# Substitutions at the interface between a nanobody and a Leuconostoc Rgg protein

The starting design is a 124-residue nanobody that rests its CDR2 and CDR3 loops against a largely helical surface. Its target is an HTH-type transcriptional regulator Rgg C-terminal domain-containing protein from Leuconostoc.

Target sequence: MYSKVGTDITDFRNDLNEKYTSTDMTTLKQRYLKIKESSTLTPKNKHHLLMIQATIYHVTFKMATEADQASLLNYFDKIMRWQLYDIYLLECTLNMLHTEKIKPYISDILTQYMAQENKSISHEIVATLMLKYLESSIVQKKDVITEWILSKLSHLKIRENSNFDLWLLFLTALYKQDTDKIDRAYVVTDYLNDPCLKKKFNRIQSAYTKNLIN

Starting design: EVQLVESGGRLVRTGGSLRLSCAASGFTSSLQAMGWFRQAPGKEREVVAAIRLLSGSTWHADFVKGRFTISRDNAKNTVYLQMNSLKPEDTAVYYCAAAYFVANLNTEKDYDYWGQGTQVTVSS

The predicted pose of the binder on its target:
Amino acid sequence: MYSKVGTDITDFRNDLNEKYTSTDMTTLKQRYLKIKESSTLTPKNKHHLLMIQATIYHVTFKMATEADQASLLNYFDKIMRWQLYDIYLLECTLNMLHTEKIKPYISDILTQYMAQENKSISHEIVATLMLKYLESSIVQKKDVITEWILSKLSHLKIRENSNFDLWLLFLTALYKQDTDKIDRAYVVTDYLNDPCLKKKFNRIQSAYTKNLIN
Amino acid sequence: EVQLVESGGRLVRTGGSLRLSCAASGFTSSLQAMGWFRQAPGKEREVVAAIRLLSGSTWHADFVKGRFTISRDNAKNTVYLQMNSLKPEDTAVYYCAAAYFVANLNTEKDYDYWGQGTQVTVSS
């Protein structure tokens, strides 16, 4: 039974995450085409296309064209107060953006969170965003950005959630090339009987390895 | 593994016509797009024309608009490039390319599978 993609940004974001985790790329590709070929291409529909594109690209960490990146960056440049729509748009598309270009937006979100000035920014939203940003910076081999993120994470009390802790452990181990910790992270995925998490780690490691060769 | 076989490239005179063919095989799910790219000596590869295989929607580069037409025969898993009013500037190796997903038809980095190329030479 397929869930409908809702018009609410939270439902749309959650559906994309589900399809990424289950590797249901056929449904994502069909949804993209349906929106792309509709008679009306609103700003919201353009953002949905970019979010779907980024989800498909995330499998191999493919980067968007400079034009697609510029479209998103121009939108983010105008944001004064980050609302949930904007945060999820950034979260779902950042894997296909140059990590150095999005640092100002991440920094602004962190500032609003740390100052408790924005109720749209929960601890879970910040933790997810920072881990996705860390993942992208590691895969893109942006060591200065990676160190900046790790420093910020050390000051954030990421609540113990076994998935976030394991994700952070894996990313840190990959960055430091700690093969023993990498192997132990995969063993933990087997112990948890979580083949979707194991597949996620394999995608990250495969992309990182390809960038070492390049 | 997707395989693409181009045919039809040859020497033609300025003003002449030529039809290129590209047959696709080995795909494990529906291909979304196929297209023609070209590379002249010393130049960057550039997209010429592309088509969405399910819908039939097409894209043509401005430099070939009105002269080249991409078409498909889904029963044969084949796309064609009809090239009319050929100019010496059209001299290049023409490559067929295919993708399971394209954001836009002219997004070269989305095309993961490439043929070996077929030479088109337009003489004065």

Residues are numbered sequentially along each chain, without an antibody numbering scheme. In CDR2, Arg52 and Leu54 lie against target Leu33, and Ser55 hydrogen-bonds to target Glu37. In CDR3, Phe101 sits among target Lys29, Tyr32, Ile56 and Tyr57. Nearby, the Ala103 backbone, Asn104 and Asp110 hydrogen-bond to target Tyr32, Lys36 and Tyr57, respectively. Every structure and effect on binding described here comes from computation rather than experiment.

## 1. Phe101 to Ala and Asp110 to Glu

The first candidate alters two CDR3 residues that both contact target Tyr57. Introducing the pair is predicted to lower binding sharply. The model cannot place the variant reliably, and the starting sequence remains the working design. Either the lost ring or the lengthened acid could be responsible.

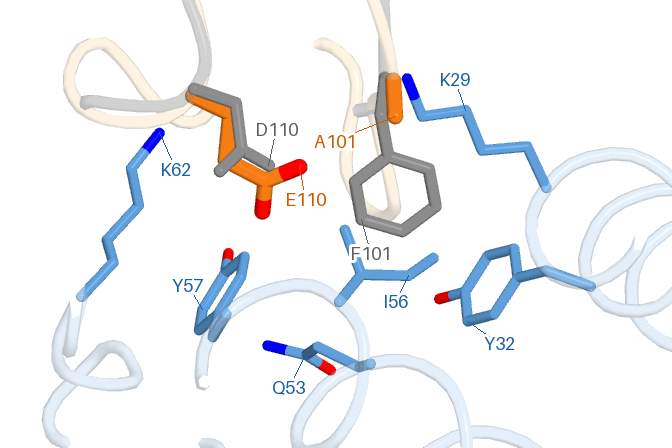
Phe101 to Ala and Asp110 to Glu on the earlier pose, with old side chains gray, new ones orange and target residues, including Tyr32 and Tyr57, blue. These views use one predicted model apiece and draw its polar contacts as dashes; only those that persist from model to model count as bonds in the text.

## 2. Phe101 to Leu

Here leucine alone replaces the ring lodged among target Lys29, Tyr32, Ile56 and Tyr57. The substitution greatly reduces predicted affinity and is dropped. No dependable pose emerges. Hydrophobicity is apparently insufficient, perhaps because a branched chain lacks the broad, flat face that suits neighbouring tyrosines.

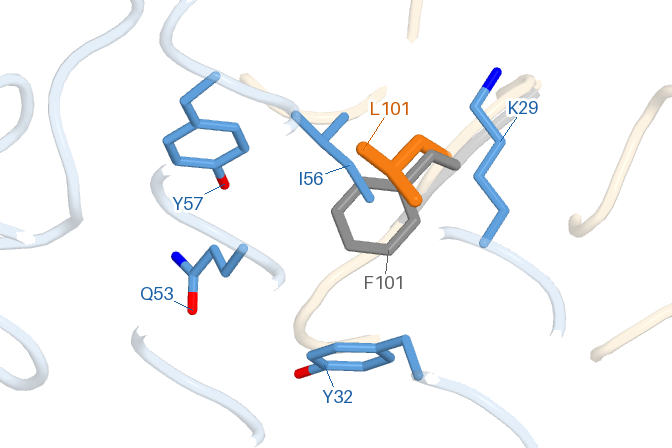
Phe101 to Leu, overlaid on the earlier pose among target Tyr32, Ile56 and Tyr57.

## 3. Asp110 to Gly

Glycine removes the side chain that rests against target Tyr57 and hydrogen-bonds to it. The variant's computed affinity decreases steeply, so Asp110 stays. Its placement is uncertain, but losing that bond and loosening CDR3 are both plausible costs.

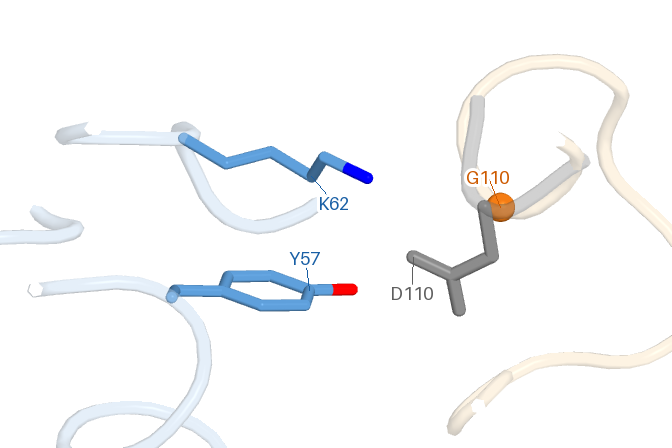
Asp110 to Gly, overlaid on the earlier pose beside target Tyr57 and Lys62.

## 4. Phe101 to Tyr

Tyrosine adds a hydroxyl to the ring that contacts target Ile56 and its neighbours. The expected effect on affinity is strongly detrimental, and Phe101 is retained. With no reliable complex to inspect, one possibility is that the hydroxyl becomes buried without a hydrogen-bonding partner.

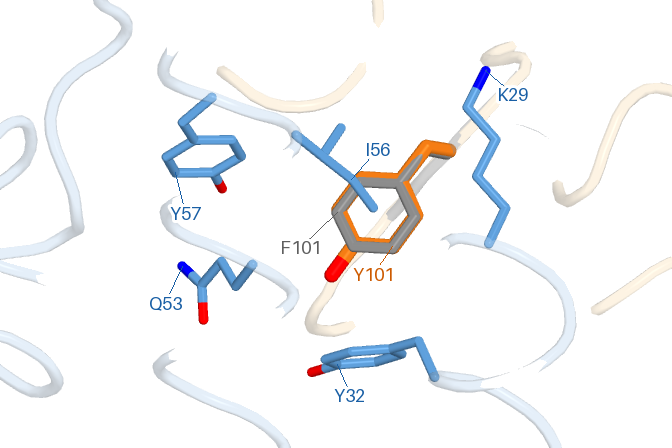
Phe101 to Tyr, superimposed on the earlier pose with target Tyr32, Ile56 and Tyr57.

## 5. Lys109 to Val

Valine replaces a CDR3 lysine that only brushes the target loop from Lys62 to Thr65. In the model, this seems to diminish affinity severely, and the candidate is set aside. No pose is well defined, and such light contacts do not explain the loss. A β-branched residue may disturb the local backbone.

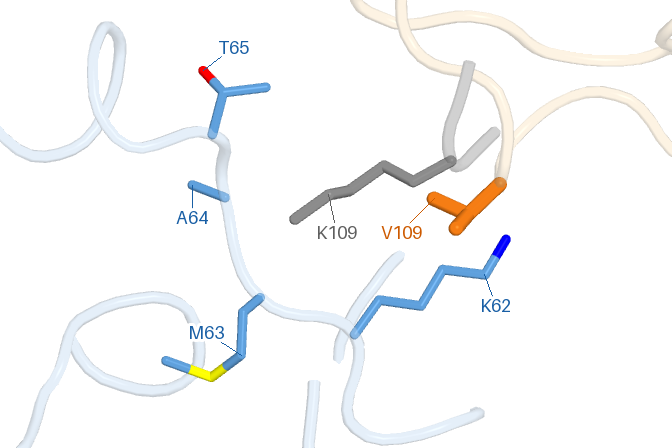
Lys109 to Val beside target Lys62, Met63, Ala64 and Thr65.

## 6. Val102 to Trp and Asp112 to Glu

In CDR3, Val102 grazes target Tyr32, and Asp112 just reaches target Lys62. Predicted binding with both enlarged is heavily impaired, so neither change is kept. The variant finds no convincing orientation. Tryptophan may crowd the target helix, although its effect cannot be separated from that of the longer acid.

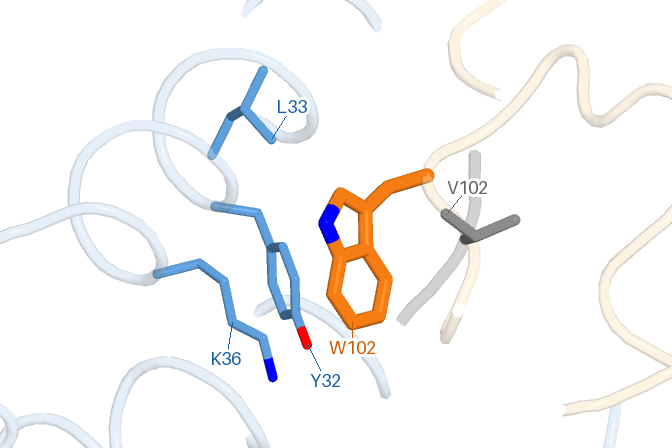
Val102 to Trp, overlaid on the earlier pose near target Tyr32, Leu33 and Lys36.

## 7. Asp110 to Arg

This candidate exchanges the short acid bonded to target Tyr57 for a long, basic side chain. Introducing arginine is expected to lower binding drastically, and the working design stands. The pose is unresolved, but arginine cannot accept a hydrogen bond as aspartate does, and it may repel target Lys62.

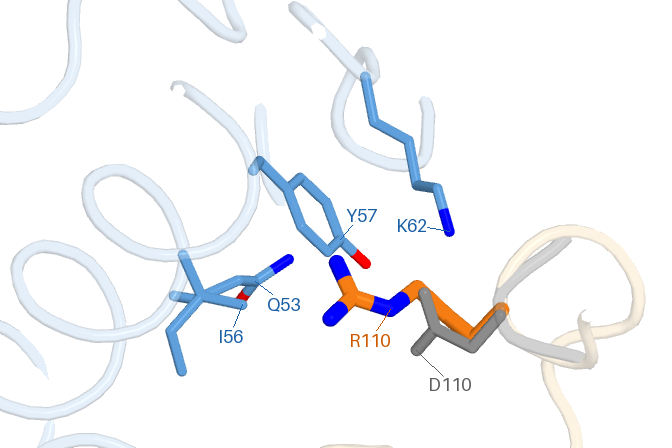
Asp110 to Arg, superimposed on the earlier pose near target Tyr57 and Lys62.

## 8. Phe101 to Glu

Glutamate puts a negative charge where the ring meets target Lys29, Tyr32, Ile56 and Tyr57. The substitution markedly reduces modelled affinity and is rejected. No trustworthy pose results. Stripping water from a carboxylate here probably costs more than any attraction to Lys29 repays.

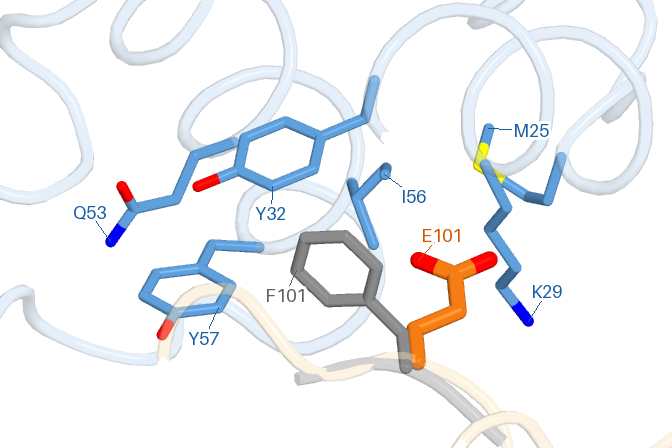
Phe101 to Glu, overlaid on the earlier pose among target Met25, Lys29, Tyr32 and Tyr57.

## 9. Phe101 to Met

Methionine offers a flexible, nonpolar chain in place of the ring beside target Tyr32 and Tyr57. The variant's predicted affinity decreases greatly, leaving Phe101 in place. Its docking is uncertain, but the result, like that for leucine, suggests a need for an aromatic surface.

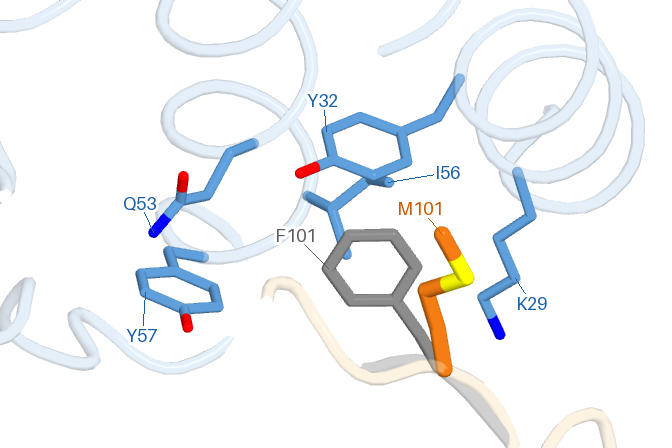
Phe101 to Met, superimposed on the earlier pose with target Tyr32, Ile56 and Tyr57.

## 10. Gln32 to Tyr and Val102 to Ile

The binder's Gln32, in CDR1, lightly contacts target Lys29, while its Val102 skims target Tyr32. The computed effect of substituting both is highly detrimental, and the pair is discarded. The model settles on no clear pose. Added bulk at either position might hinder close approach, but the original contacts offer little explanation.

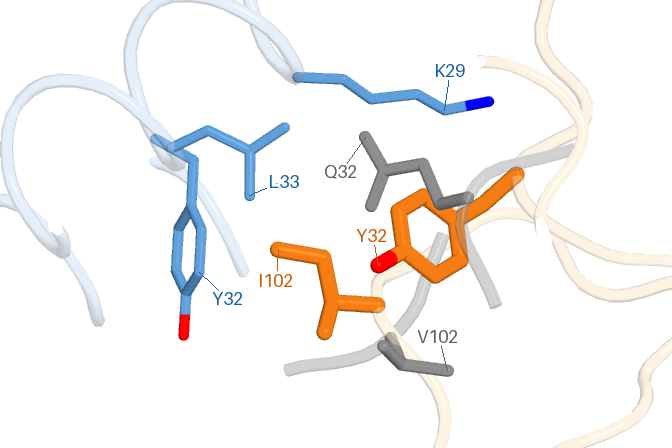
Binder Gln32 to Tyr and Val102 to Ile near target Lys29, Tyr32 and Leu33.

## 11. Tyr100 to Leu

Leucine replaces a CDR3 tyrosine in marginal contact with target Lys29. This seems to diminish predicted affinity sharply and is not adopted. No reliable pose is available, and the slight original contact leaves the cause unclear. A wholly nonpolar side chain may be a poor neighbour for the lysine.

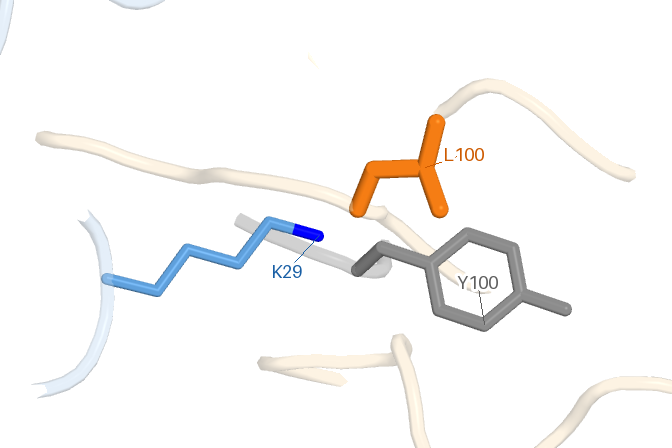
Tyr100 to Leu beside target Lys29.

## 12. Arg52 to Gly

Glycine removes the CDR2 side chain lying against target Leu33. Modelled binding is improved, and this candidate becomes the working design. Gly52 makes no steady target contact, and binder Ser55 loses its hydrogen bond to target Glu37, but the Ala103 backbone gains one to target Lys36. Arginine's length, or its positive charge near Lys36, may have kept CDR3 from seating closely.

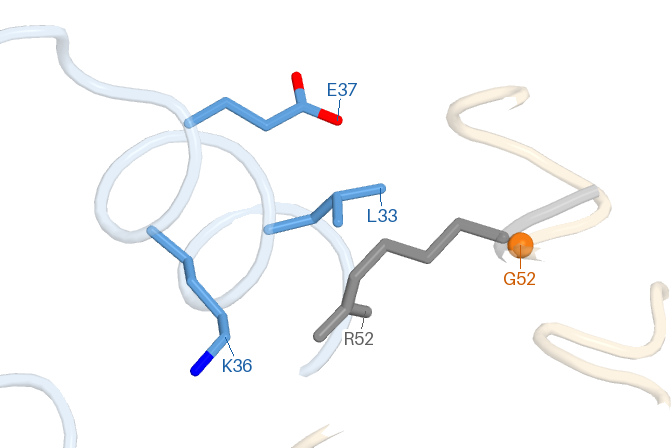
Arg52 to Gly with target Leu33, Lys36 and Glu37.

## 13. Thr107 to Glu

Thr107 in CDR3 makes only glancing contact with target Tyr57 and Thr65. Introducing glutamate is predicted to lower binding greatly, so threonine stays. Glu107 does settle against Thr65, and the contacts therefore do not account for the loss. Threonine may help to maintain the loop's shape.

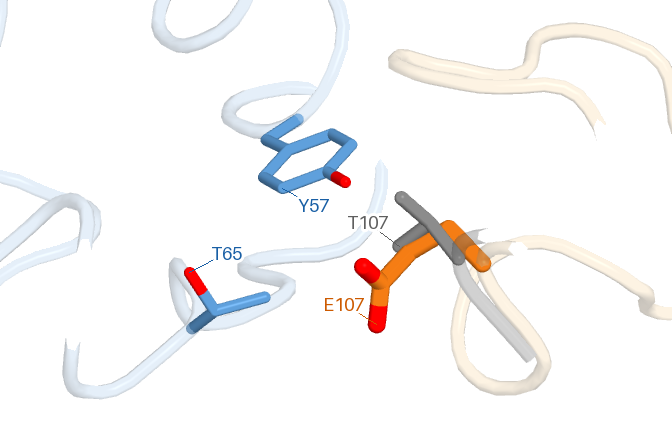
Thr107 to Glu beside target Tyr57 and Thr65.

## 14. Phe101 to Trp

Tryptophan enlarges a ring that now contacts target Gln53 as well as Lys29, Tyr32, Ile56 and Tyr57. The substitution is roughly neutral with respect to predicted affinity, and the working design keeps Phe101. Trp101 preserves those contacts and reaches target Leu33, which binder Gln32 now meets too. The site apparently accepts a larger aromatic face without rewarding it.

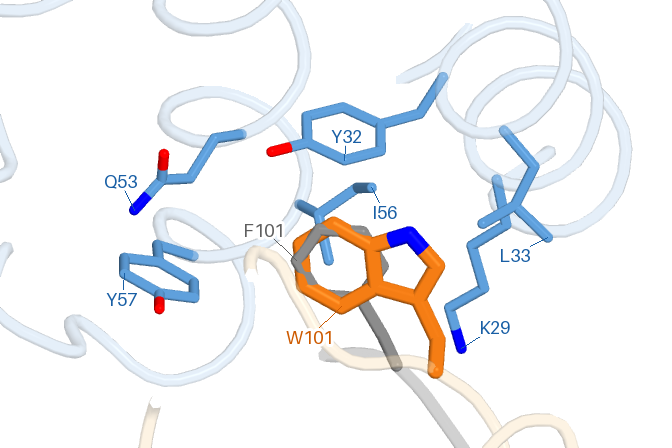
Phe101 to Trp among target Lys29, Tyr32, Leu33, Gln53, Ile56 and Tyr57.

## 15. Tyr100 to Thr and Asn104 to Asp

In CDR3, Tyr100 scarcely reaches target Lys29, whereas Asn104 hydrogen-bonds to target Lys36. The double variant's computed affinity increases, and both substitutions join Gly52 in the working design. Thr100 hydrogen-bonds to Lys29, and Asp104 forms a salt bridge with Lys36. Better partners for the lysines plausibly explain the gain, although neither substitution can be credited alone.

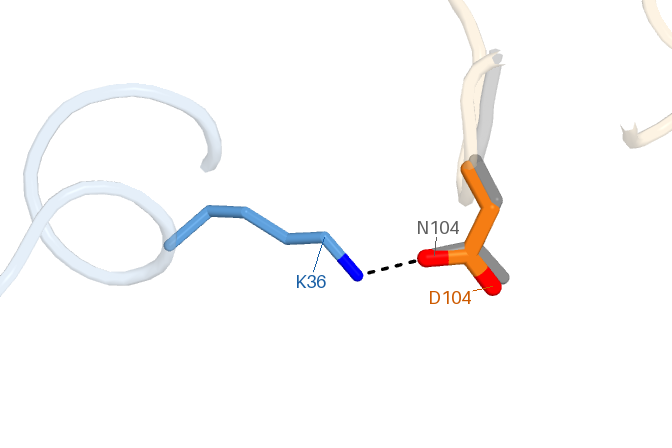
Asn104 to Asp beside target Lys36.

## 16. Gly52 to Gln

Glutamine returns a side chain to the CDR2 position where glycine has no lasting target contact. The expected effect on affinity is beneficial, and Gln52 enters the working design. It lies against target Leu33, while binder Ser55 and Ser57 both gain hydrogen bonds to target Glu37. Shorter than arginine and uncharged, glutamine may recover the packing without arginine's drawbacks.

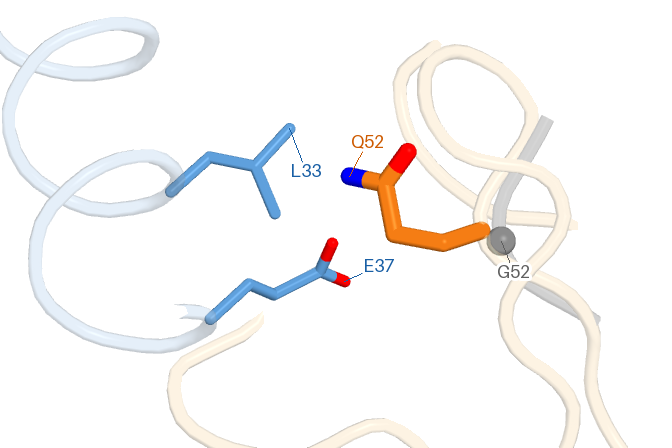
Gly52 to Gln with target Leu33 and Glu37.

## 17. Asp110 to Thr

Threonine replaces the aspartate whose side chain engages target Tyr57 and whose backbone now hydrogen-bonds to target Lys62. This seems to diminish modelled affinity severely, and Asp110 is retained. Thr110 keeps only the backbone bond. Elsewhere, binder Ser57, Ala103 and Asp104 lose their respective bonds to target Glu37, Tyr32 and Lys36, suggesting that the aspartate helps to position the whole interface.

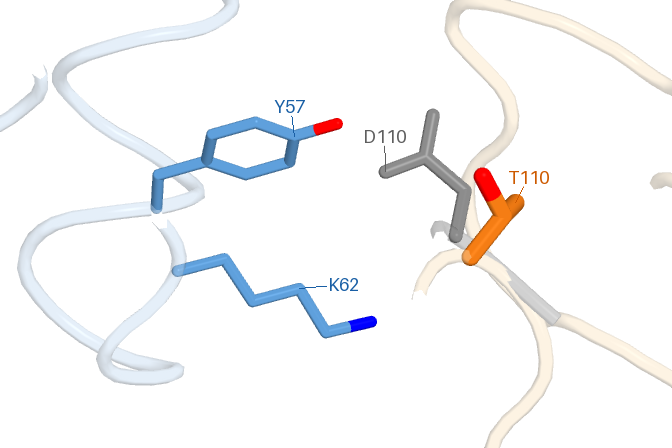
Asp110 to Thr beside target Tyr57 and Lys62.

## The final design and what the target favors

The best design is candidate 16, which carries Arg52 to Gln, Tyr100 to Thr and Asn104 to Asp. Its predicted binding is far better than that of the starting design, and its interface is modelled with confidence.

Final design: EVQLVESGGRLVRTGGSLRLSCAASGFTSSLQAMGWFRQAPGKEREVVAAIQLLSGSTWHADFVKGRFTISRDNAKNTVYLQMNSLKPEDTAVYYCAAATFVADLNTEKDYDYWGQGTQVTVSS

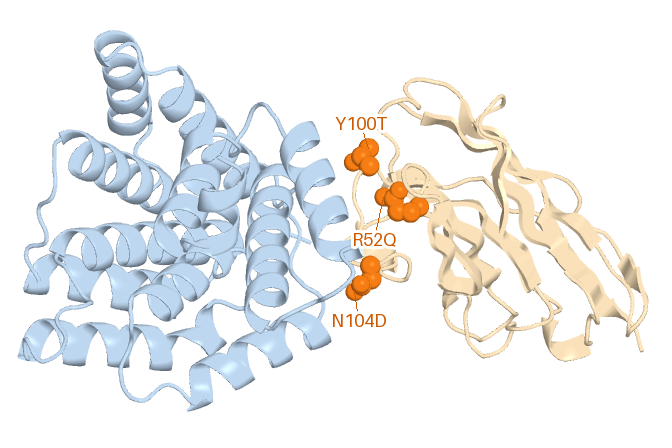
The final complex, with the target pale blue, the binder pale orange and the side chains that differ from the start as orange spheres.

The predictions favor an interface built around binder positions 101 and 110. Position 101 needs phenylalanine or tryptophan against target Lys29, Tyr32, Gln53, Ile56 and Tyr57, while leucine, methionine, glutamate and even tyrosine fare poorly. Position 110 is best served by aspartate bonded to target Tyr57, and glycine, arginine and threonine are to be avoided there.

Around this core, the models favor polar or acidic partners for the target's lysines: Thr100 for Lys29 and Asp104 for Lys36, tested only together, and Asp112 in a salt bridge with Lys62. The binder's backbone also contributes, bonding to target Tyr32 and Lys36 at Ala103, and to target Lys62 at Lys109 and Asp110. In CDR2, neutral Gln52 is preferred to arginine or glycine, joining Leu54 against target Leu33 while Ser55 and Ser57 engage target Glu37.

Light contact does not make a binder position free to change. The predictions disfavor Leu100, Glu107 and Val109, as well as both paired substitutions that enlarge Val102.